The target was a HicB family antitoxin from a bacterial type II toxin-antitoxin system.

Target sequence: MKESARYIKIVEWSDEDESFVGQCPGIIGPCCHGPDEAQVYAELCNIVDEWIEHMKQEGKPLPPPTAGRNVAEKIT

Starting nanobody, numbered sequentially along the chain: EVQLQESGGGLVQAGGSLRLSCAASGSIAGLSSTGWYRQAPGKQREVVAVIYSLGRTFYVDSVKGRFTISRDNAKNTVYLQMNSLKPEDTAVYYCNVRYPGDRDNQEWGKGTLVTVSS

Here is the predicted structure of the unmutated complex.
């Protein structure tokens, strides 16, 4: 299991950008976009993996996990 | 697919500034990200700064507040403004672009040497 799986990823339509936008709270804000929702999610996964690798290379602790069965309570 | 050419490296004294440029042979507007990485002798290549398609930026902690990544989509060029340079910034700096899709779908420049003397 990849460390990136511990972080909730959000892809949603943005009227402002006229595209789907991907972000990963706690790791990186809005960072990728495109017309295909599934492709944006795949790209977001790649970016989060890369970001985590960069943090590890710096010797930084990862942010607290955000994924879990009570995630709706954390964001509402 | 896209060819990358870095420029602006050189020798500079500590506290000085340099501006790196990376000219791309094609459009950078549709890329997933563009960025700068560096490799010092005997070390792994490390990220310095990345700018994503929506303009969100990432900086490694050691350069925050001193380096600024920017891009000019009309000129297909990515910049790294490096201020308050330190000897530990000495490295070969590589431009990178990443296409949407496969994580390995990326291109690297040939690198430009930055030497910061104390």
């Amino acid at each position: 299991m990849k460390e990136s799986a511990r972080y909730i990823k959000i892809v949603e339509w943005s009227d402002e950008d006229e595209s789907f936008v991907g972000q990963c709270p706690g790791i990186i804000g809005p960072c990728c976009h495109g017309p295909d929702e599934a492709q944006v999610y795949a790209e977001l996964c790649n970016i989060v993996d890369e970001w985590i690798e960069h943090m590890k290379q710096e010797g930084k602790p990862l942010p607290p996990p955000t994924a879990g069965r009570n995630v709706a309570e954390k964001i509402t | 697919e896209v060819q990358l050419q870095e420029s602006g490296g050189g020798l500079v004294q500590a506290g000085g500034s340099l501006r790196l440029s990376c000219a791309a042979s094609g459009s950078i507007a549709g890329l997933s990200s563009t960025g700068w990485y560096r490799q010092a002798p005997g070390k792994q290549r490390e990220v310095v700064a990345v700018i994503y398609s929506l303009g969100r930026t990432f900086y490694v902690d050691s350069v925050k507040g001193r380096f600024t990544i920017s891009r000019d989509n009309a000129k297909n060029t990515v910049y790294l403004q490096m201020n308050s340079l330190k000897p530990e910034d000495t490295a070969v700096y590589y431009c990178n672009v990443r296409y949407p899709g496969d994580r390995d779908n990326q291109e690297w420049g040939k690198g430009t040497l930055v030497t910061v003397s104390s």

All structures and effects on binding described here were computational predictions, not measurements.

## Design 1: S32G, F58I and R98W

Applying S32G, F58I and R98W to the starting binder was predicted to lower binding. Ser32 in CDR1 had hydrogen-bonded to the target's Glu43, Phe58 in CDR2 had rested against its Trp51 and His54, and Arg98 in CDR3 had formed a salt bridge with its Glu50. The variant could not be placed reliably, and no single replacement could be blamed.

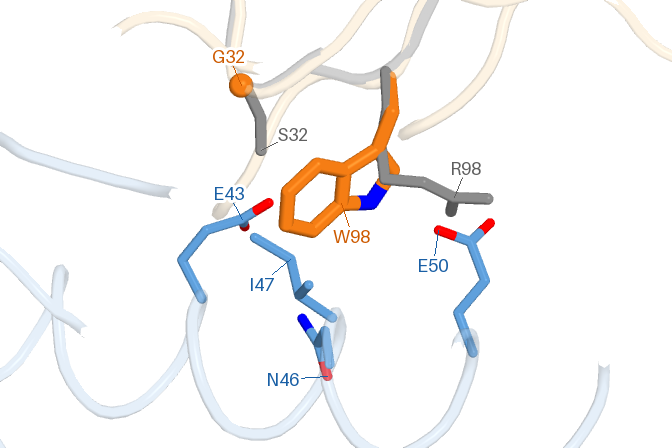
R98W and S32G overlaid on the earlier pose near target Glu43 and Glu50, with old side chains gray, new ones orange and target residues blue. In every panel, a dashed line is a polar contact in that particular model; only those that persist from model to model count as bonds in the text.

## Design 2: S32D

The S32D variant performed worse in prediction than the running best, still the starting nanobody. No dependable pose emerged. Aspartate put a negative charge where serine had hydrogen-bonded to the target's Glu43, making repulsion a likely cause.

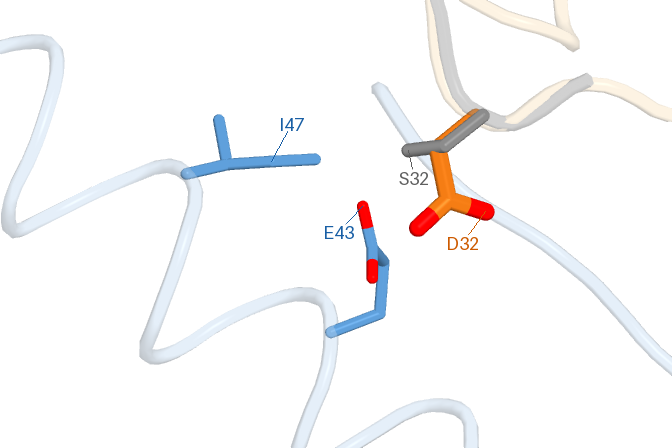
S32D overlaid on the earlier pose near target Glu43 and Ile47.

## Design 3: P100V, D102E and R103E

For P100V, D102E and R103E, all in CDR3, the computed consequence was a loss. The binder's Pro100 and Asp102 had only grazed the target, but Arg103 had lain along target Asn46, Asp49 and Glu50 and paired with Glu53. Reversing its charge beside this acidic helix may explain the uncertain pose, though that change was not isolated.

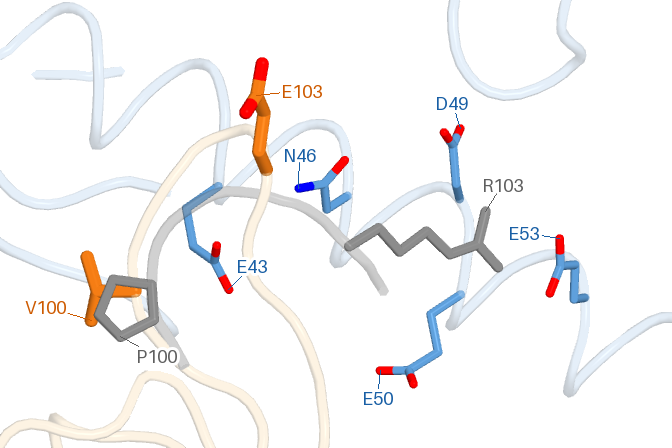
R103E and P100V overlaid on the earlier pose near target Glu43, Asp49, Glu50 and Glu53.

## Design 4: Y52L

With Y52L, binding was expected to fall. Tyr52 in CDR2 had nestled among the target's Ile28, Cys31, Ile47 and Trp51, and the variant's placement was unreliable. Leucine preserved hydrophobicity but probably lacked the reach and flat ring to fill this patch.

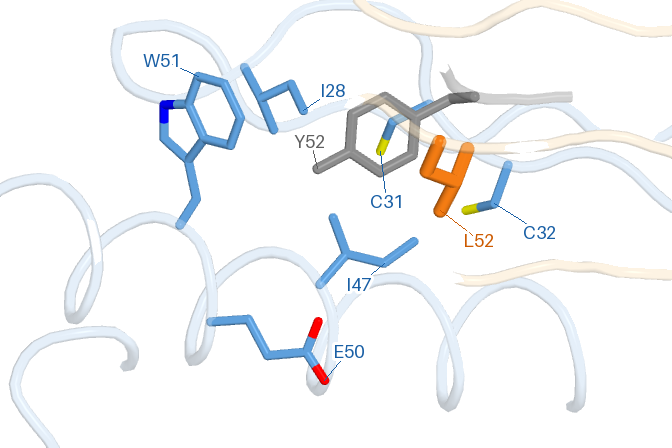
Y52L with target Ile28, Cys31, Ile47 and Trp51.

## Design 5: G101D

The modelled G101D variant fell behind the running best. The backbone of the binder's Gly101 had hydrogen-bonded to target Glu43 and Asn46. No convincing complex formed, perhaps because so close an approach left little room for a side chain, particularly an acidic one.

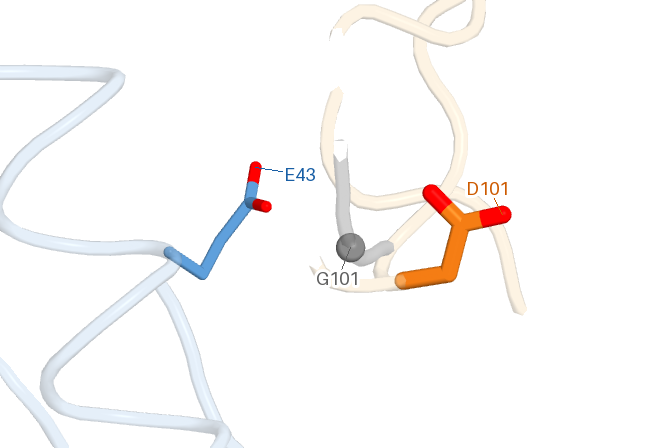
G101D overlaid on the earlier pose near target Glu43.

## Design 6: P100G

P100G brought a predicted loss in complex formation. The binder's Pro100 had only brushed target Glu43, so direct contacts did not explain why the pose became uncertain. Glycine's flexibility may have loosened CDR3.

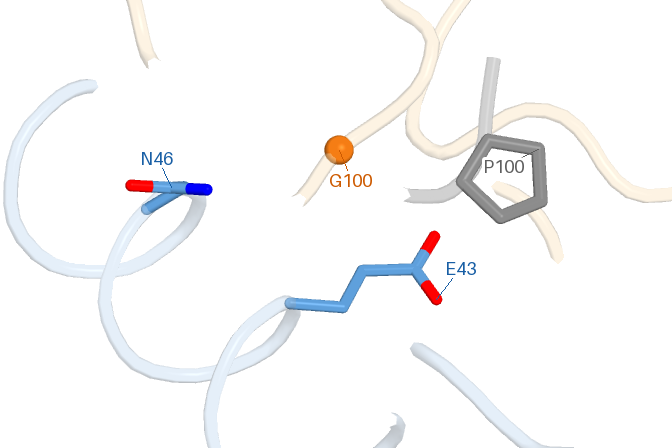
P100G with target Glu43 and Asn46.

## Design 7: Y52R, F58D and R103K

When Y52R, F58D and R103K were applied, computed binding went down. No trustworthy pose was found. Charged groups replaced the binder's rings facing target Ile28, Ile47 and Trp51, where burying a charge would probably be costly. Lysine kept the positive charge near target Glu53, but its own effect could not be separated.

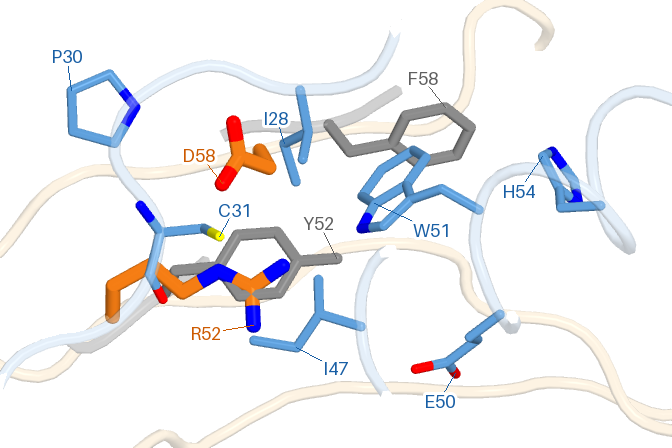
Y52R and F58D with target Ile28, Ile47, Trp51 and His54.

## Design 8: P100F

The P100F variant was predicted to perform about as well as the running best. Phenylalanine lay against the target's Glu43, which also gained a salt bridge from the binder's Arg98. Position 100 apparently accepted bulk without benefiting from it, and the replacement was not kept.

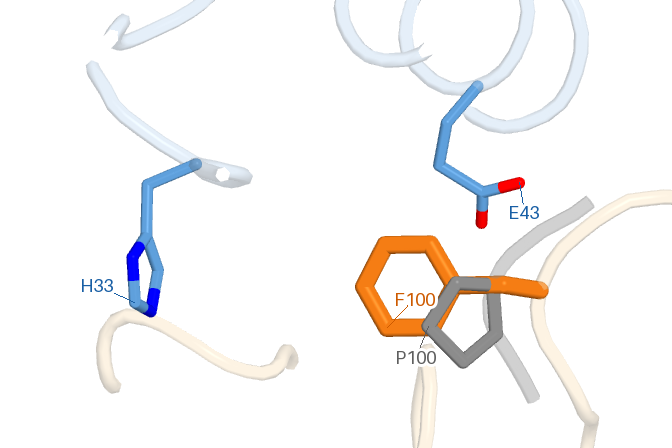
P100F with target His33 and Glu43.

## Design 9: R103H

The computed result of R103H was a loss, and the complex could not be modelled with confidence. Histidine, shorter and mostly neutral, probably could not reproduce arginine's reach along the acidic helix to target Glu53.

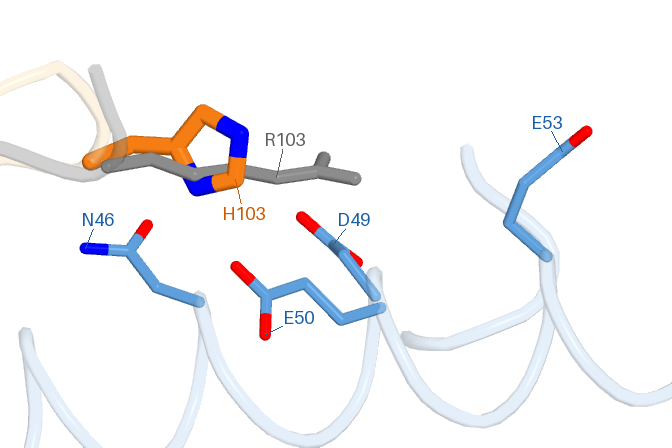
R103H with target Asn46, Asp49, Glu50 and Glu53.

## Design 10: F58I

With F58I alone, predicted binding stayed roughly flat. Isoleucine retained contact with target Trp51 and exchanged His54 for Ile28. The binder's Arg56 gained a salt bridge to target Asp17, while its Tyr52 lost touch with target Trp51. The ring thus seemed dispensable, pointing to the other replacements as the likelier trouble in design 1. F58I was not carried forward.

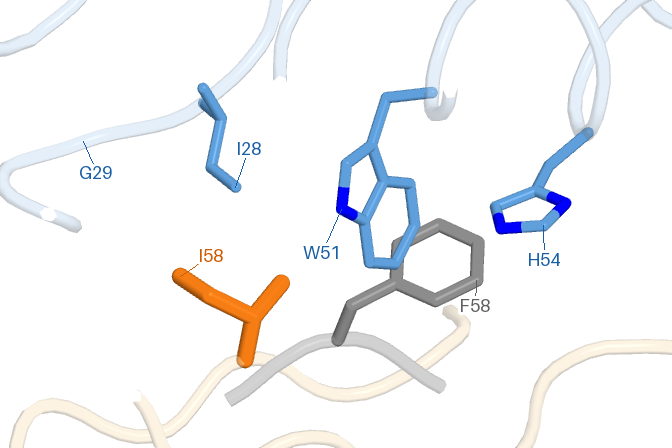
F58I with target Ile28, Trp51 and His54.

## Design 11: S32R

Against the target, S32R was predicted to outperform the running best. Where serine had offered a hydrogen bond to target Glu43, arginine formed salt bridges with Glu43 and Glu50 and lay against Asn46 and Ile47. Together with the aspartate result, this suggested that the helix favored a long, positive side chain here. The variant became the running best.

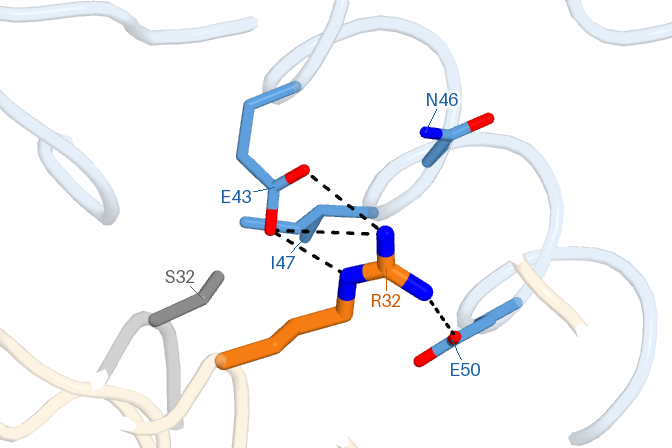
S32R with target Glu43, Asn46, Ile47 and Glu50.

## Design 12: R32P, S53R and Y59L

R32P, S53R and Y59L together made little computed difference. Proline gave up the salt bridges and merely rested on target Glu43. In CDR2, the new Arg53 traded a hydrogen bond to the target's Cys31 backbone for packing and hydrogen bonding with its His33, while position 59 stayed peripheral. Gains and losses may have cancelled, and none of the replacements was kept.

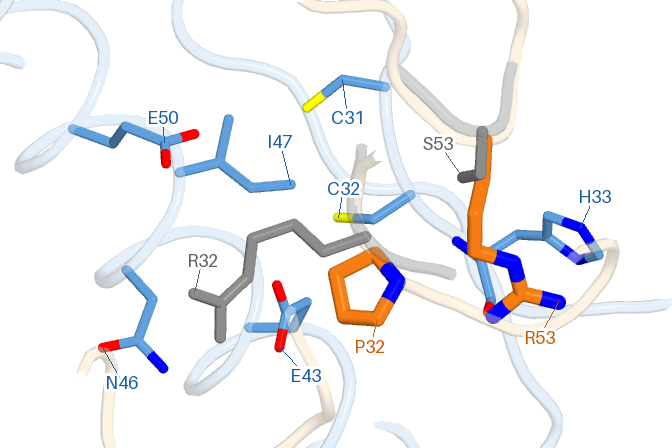
R32P and S53R with target Cys31, His33, Glu43 and Glu50.

## Design 13: R98H

Introducing R98H was expected to weaken binding. The binder's Arg98 had packed against target Glu50 and formed a salt bridge with it, whereas histidine scarcely reached it. A new hydrogen bond from the binder's Tyr52 to that glutamate apparently did not compensate.

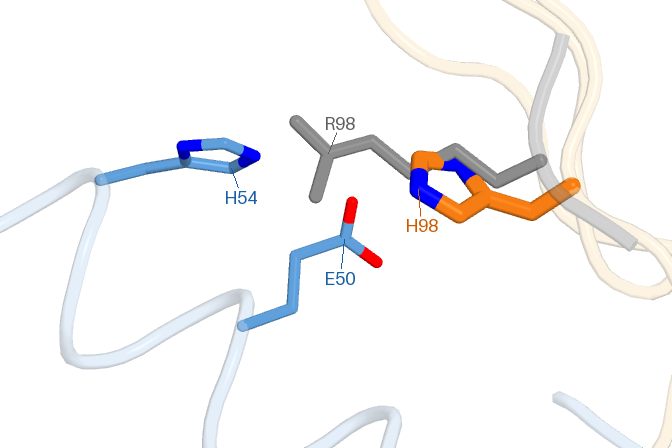
R98H with target Glu50 and His54.

## Design 14: R56F, F58N and P100S

The variant with R56F, F58N and P100S performed better in prediction than the running best. In CDR2, Arg56 had spanned the target loop from Ile28 to Cys31 and hydrogen-bonded to the Pro30 backbone; phenylalanine touched only Pro30. The binder's Asn58 met target Ile28 and Trp51, and its Ser100 remained marginal.

The pose shifted, bringing the binder's Val47 and Val50 onto target Trp51. This reseating may have helped, but no replacement could be credited alone. All three were carried forward.

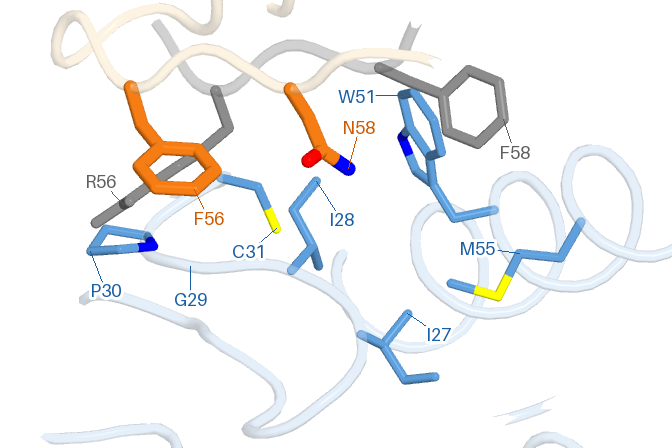
R56F and F58N with target Ile28, Gly29, Pro30 and Trp51.

## Design 15: F56Y

F56Y yielded a predicted gain in complex formation. The added hydroxyl allowed a hydrogen bond to the backbone of target Gly29, and packing spread from Pro30 to Ile28 and Gly29. Tyrosine seemed suited to a loop offering both a surface for a ring and exposed polar backbone. This design became the running best.

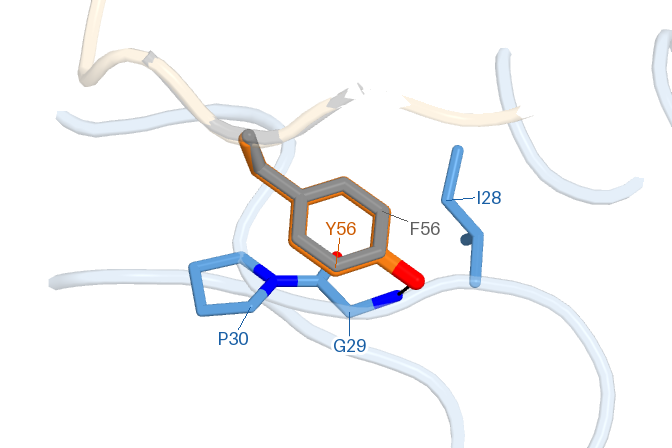
F56Y with target Ile28, Gly29 and Pro30.

## Design 16: V50L, Y56Q and R103Y

Once V50L, Y56Q and R103Y were applied, modelled binding dropped. In CDR2, leucine contacted target Trp51 as valine had, and glutamine still covered the target loop but lacked the hydrogen bond to Gly29. The binder's residue 103 moved its contact from target Asn46 to Glu50, losing its positive charge. Removing Tyr56 plausibly contributed, although the effects were not separable.

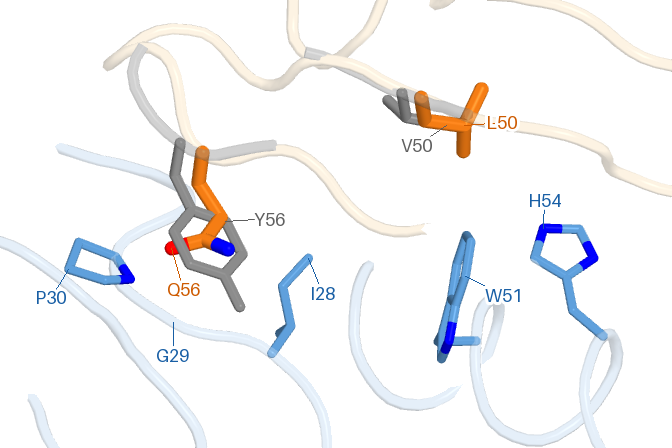
Y56Q and V50L with target Gly29, Pro30 and Trp51.

## Design 17: R32H, Y52I and Y56V

The R32H, Y52I and Y56V variant was predicted to fare far worse than the running best. Histidine offered a hydrogen bond to target Glu43 in place of the salt bridges. Isoleucine kept only target Cys31, losing Ile28, Ile47 and a hydrogen bond to Trp51, and valine reached only target Pro30. Shortening these side chains together probably weakened the charged and nonpolar parts of the interface at once.

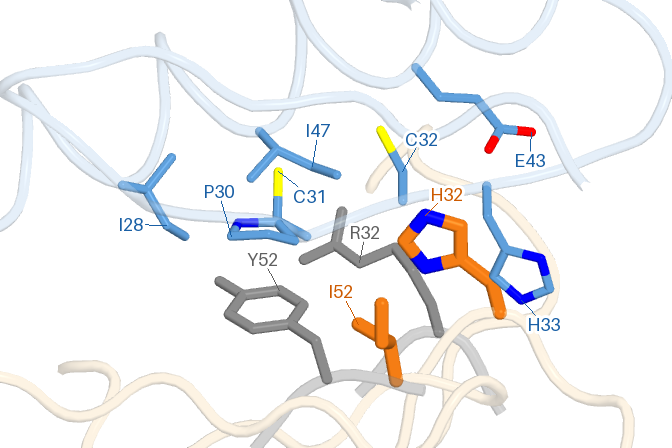
Y52I and R32H with target Ile28, Cys31, Glu43 and Ile47.

## Design 18: L54F

For L54F in CDR2, the computed outcome was a loss. Phenylalanine touched the same target residues as leucine, namely Asp17, Val21 and His33, so the contacts did not explain the result. The larger, rigid ring may have fitted less comfortably.

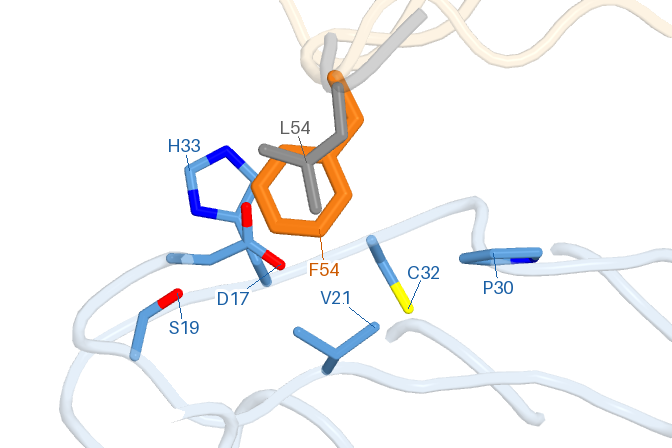
L54F with target Asp17, Val21 and His33.

## Design 19: Y56K

With Y56K, binding was predicted to fall sharply. Lysine stayed against target Gly29 and Pro30 but lost Ile28 and the backbone hydrogen bond. Arginine had served here earlier, so charge alone seemed an unlikely explanation. Lysine may have lacked the flat group that arginine and the aromatic residues could lay against the loop.

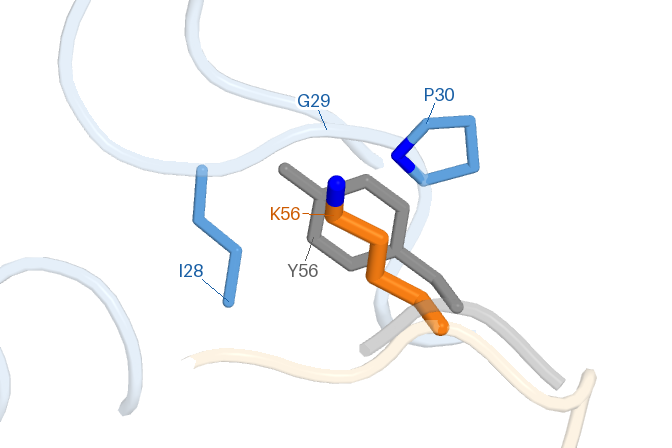
Y56K with target Ile28, Gly29 and Pro30.

## What the predictions favored

Design 15 was the best overall, carrying S32R, R56Y, F58N and P100S relative to the start. Its interface was modelled with confidence, and its predicted binding was far better than the starting nanobody's.

Final sequence: EVQLQESGGGLVQAGGSLRLSCAASGSIAGLRSTGWYRQAPGKQREVVAVIYSLGYTNYVDSVKGRFTISRDNAKNTVYLQMNSLKPEDTAVYYCNVRYSGDRDNQEWGKGTLVTVSS

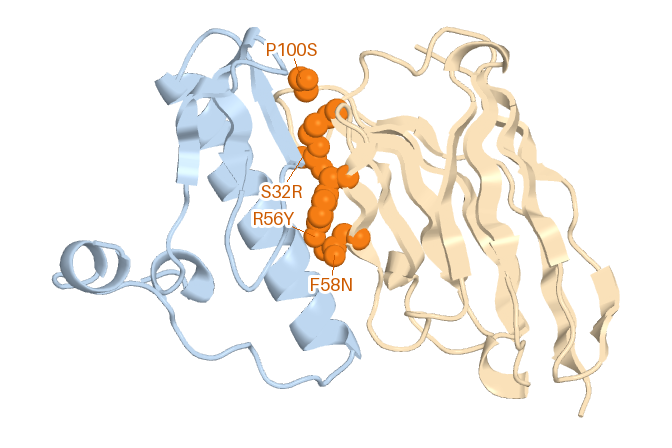
The final complex, with the target pale blue, the binder pale orange and side chains differing from the start as orange spheres.

Against the target's acidic helix, the predictions favored long, positive side chains: binder Arg32 for target Glu43 and Glu50, and binder Arg98 for Glu50. The binder's Gly101 allowed a close backbone approach, and Arg103 was best retained, although it finally contacted only target Asn46.

In CDR2, they favored Tyr52 against target Ile28, Cys31, Ile47 and Trp51, and Tyr56 across the Ile28 to Pro30 loop, each combining a ring with a hydrogen bond. Leucine suited binder position 54, while positions 58 and 100 were more tolerant.

The binder changes to avoid, by these predictions, were aspartate at 32 or 101, histidine at 98 or 103, a smaller aliphatic residue at 52, phenylalanine at 54, glycine at 100 and, especially, lysine at 56.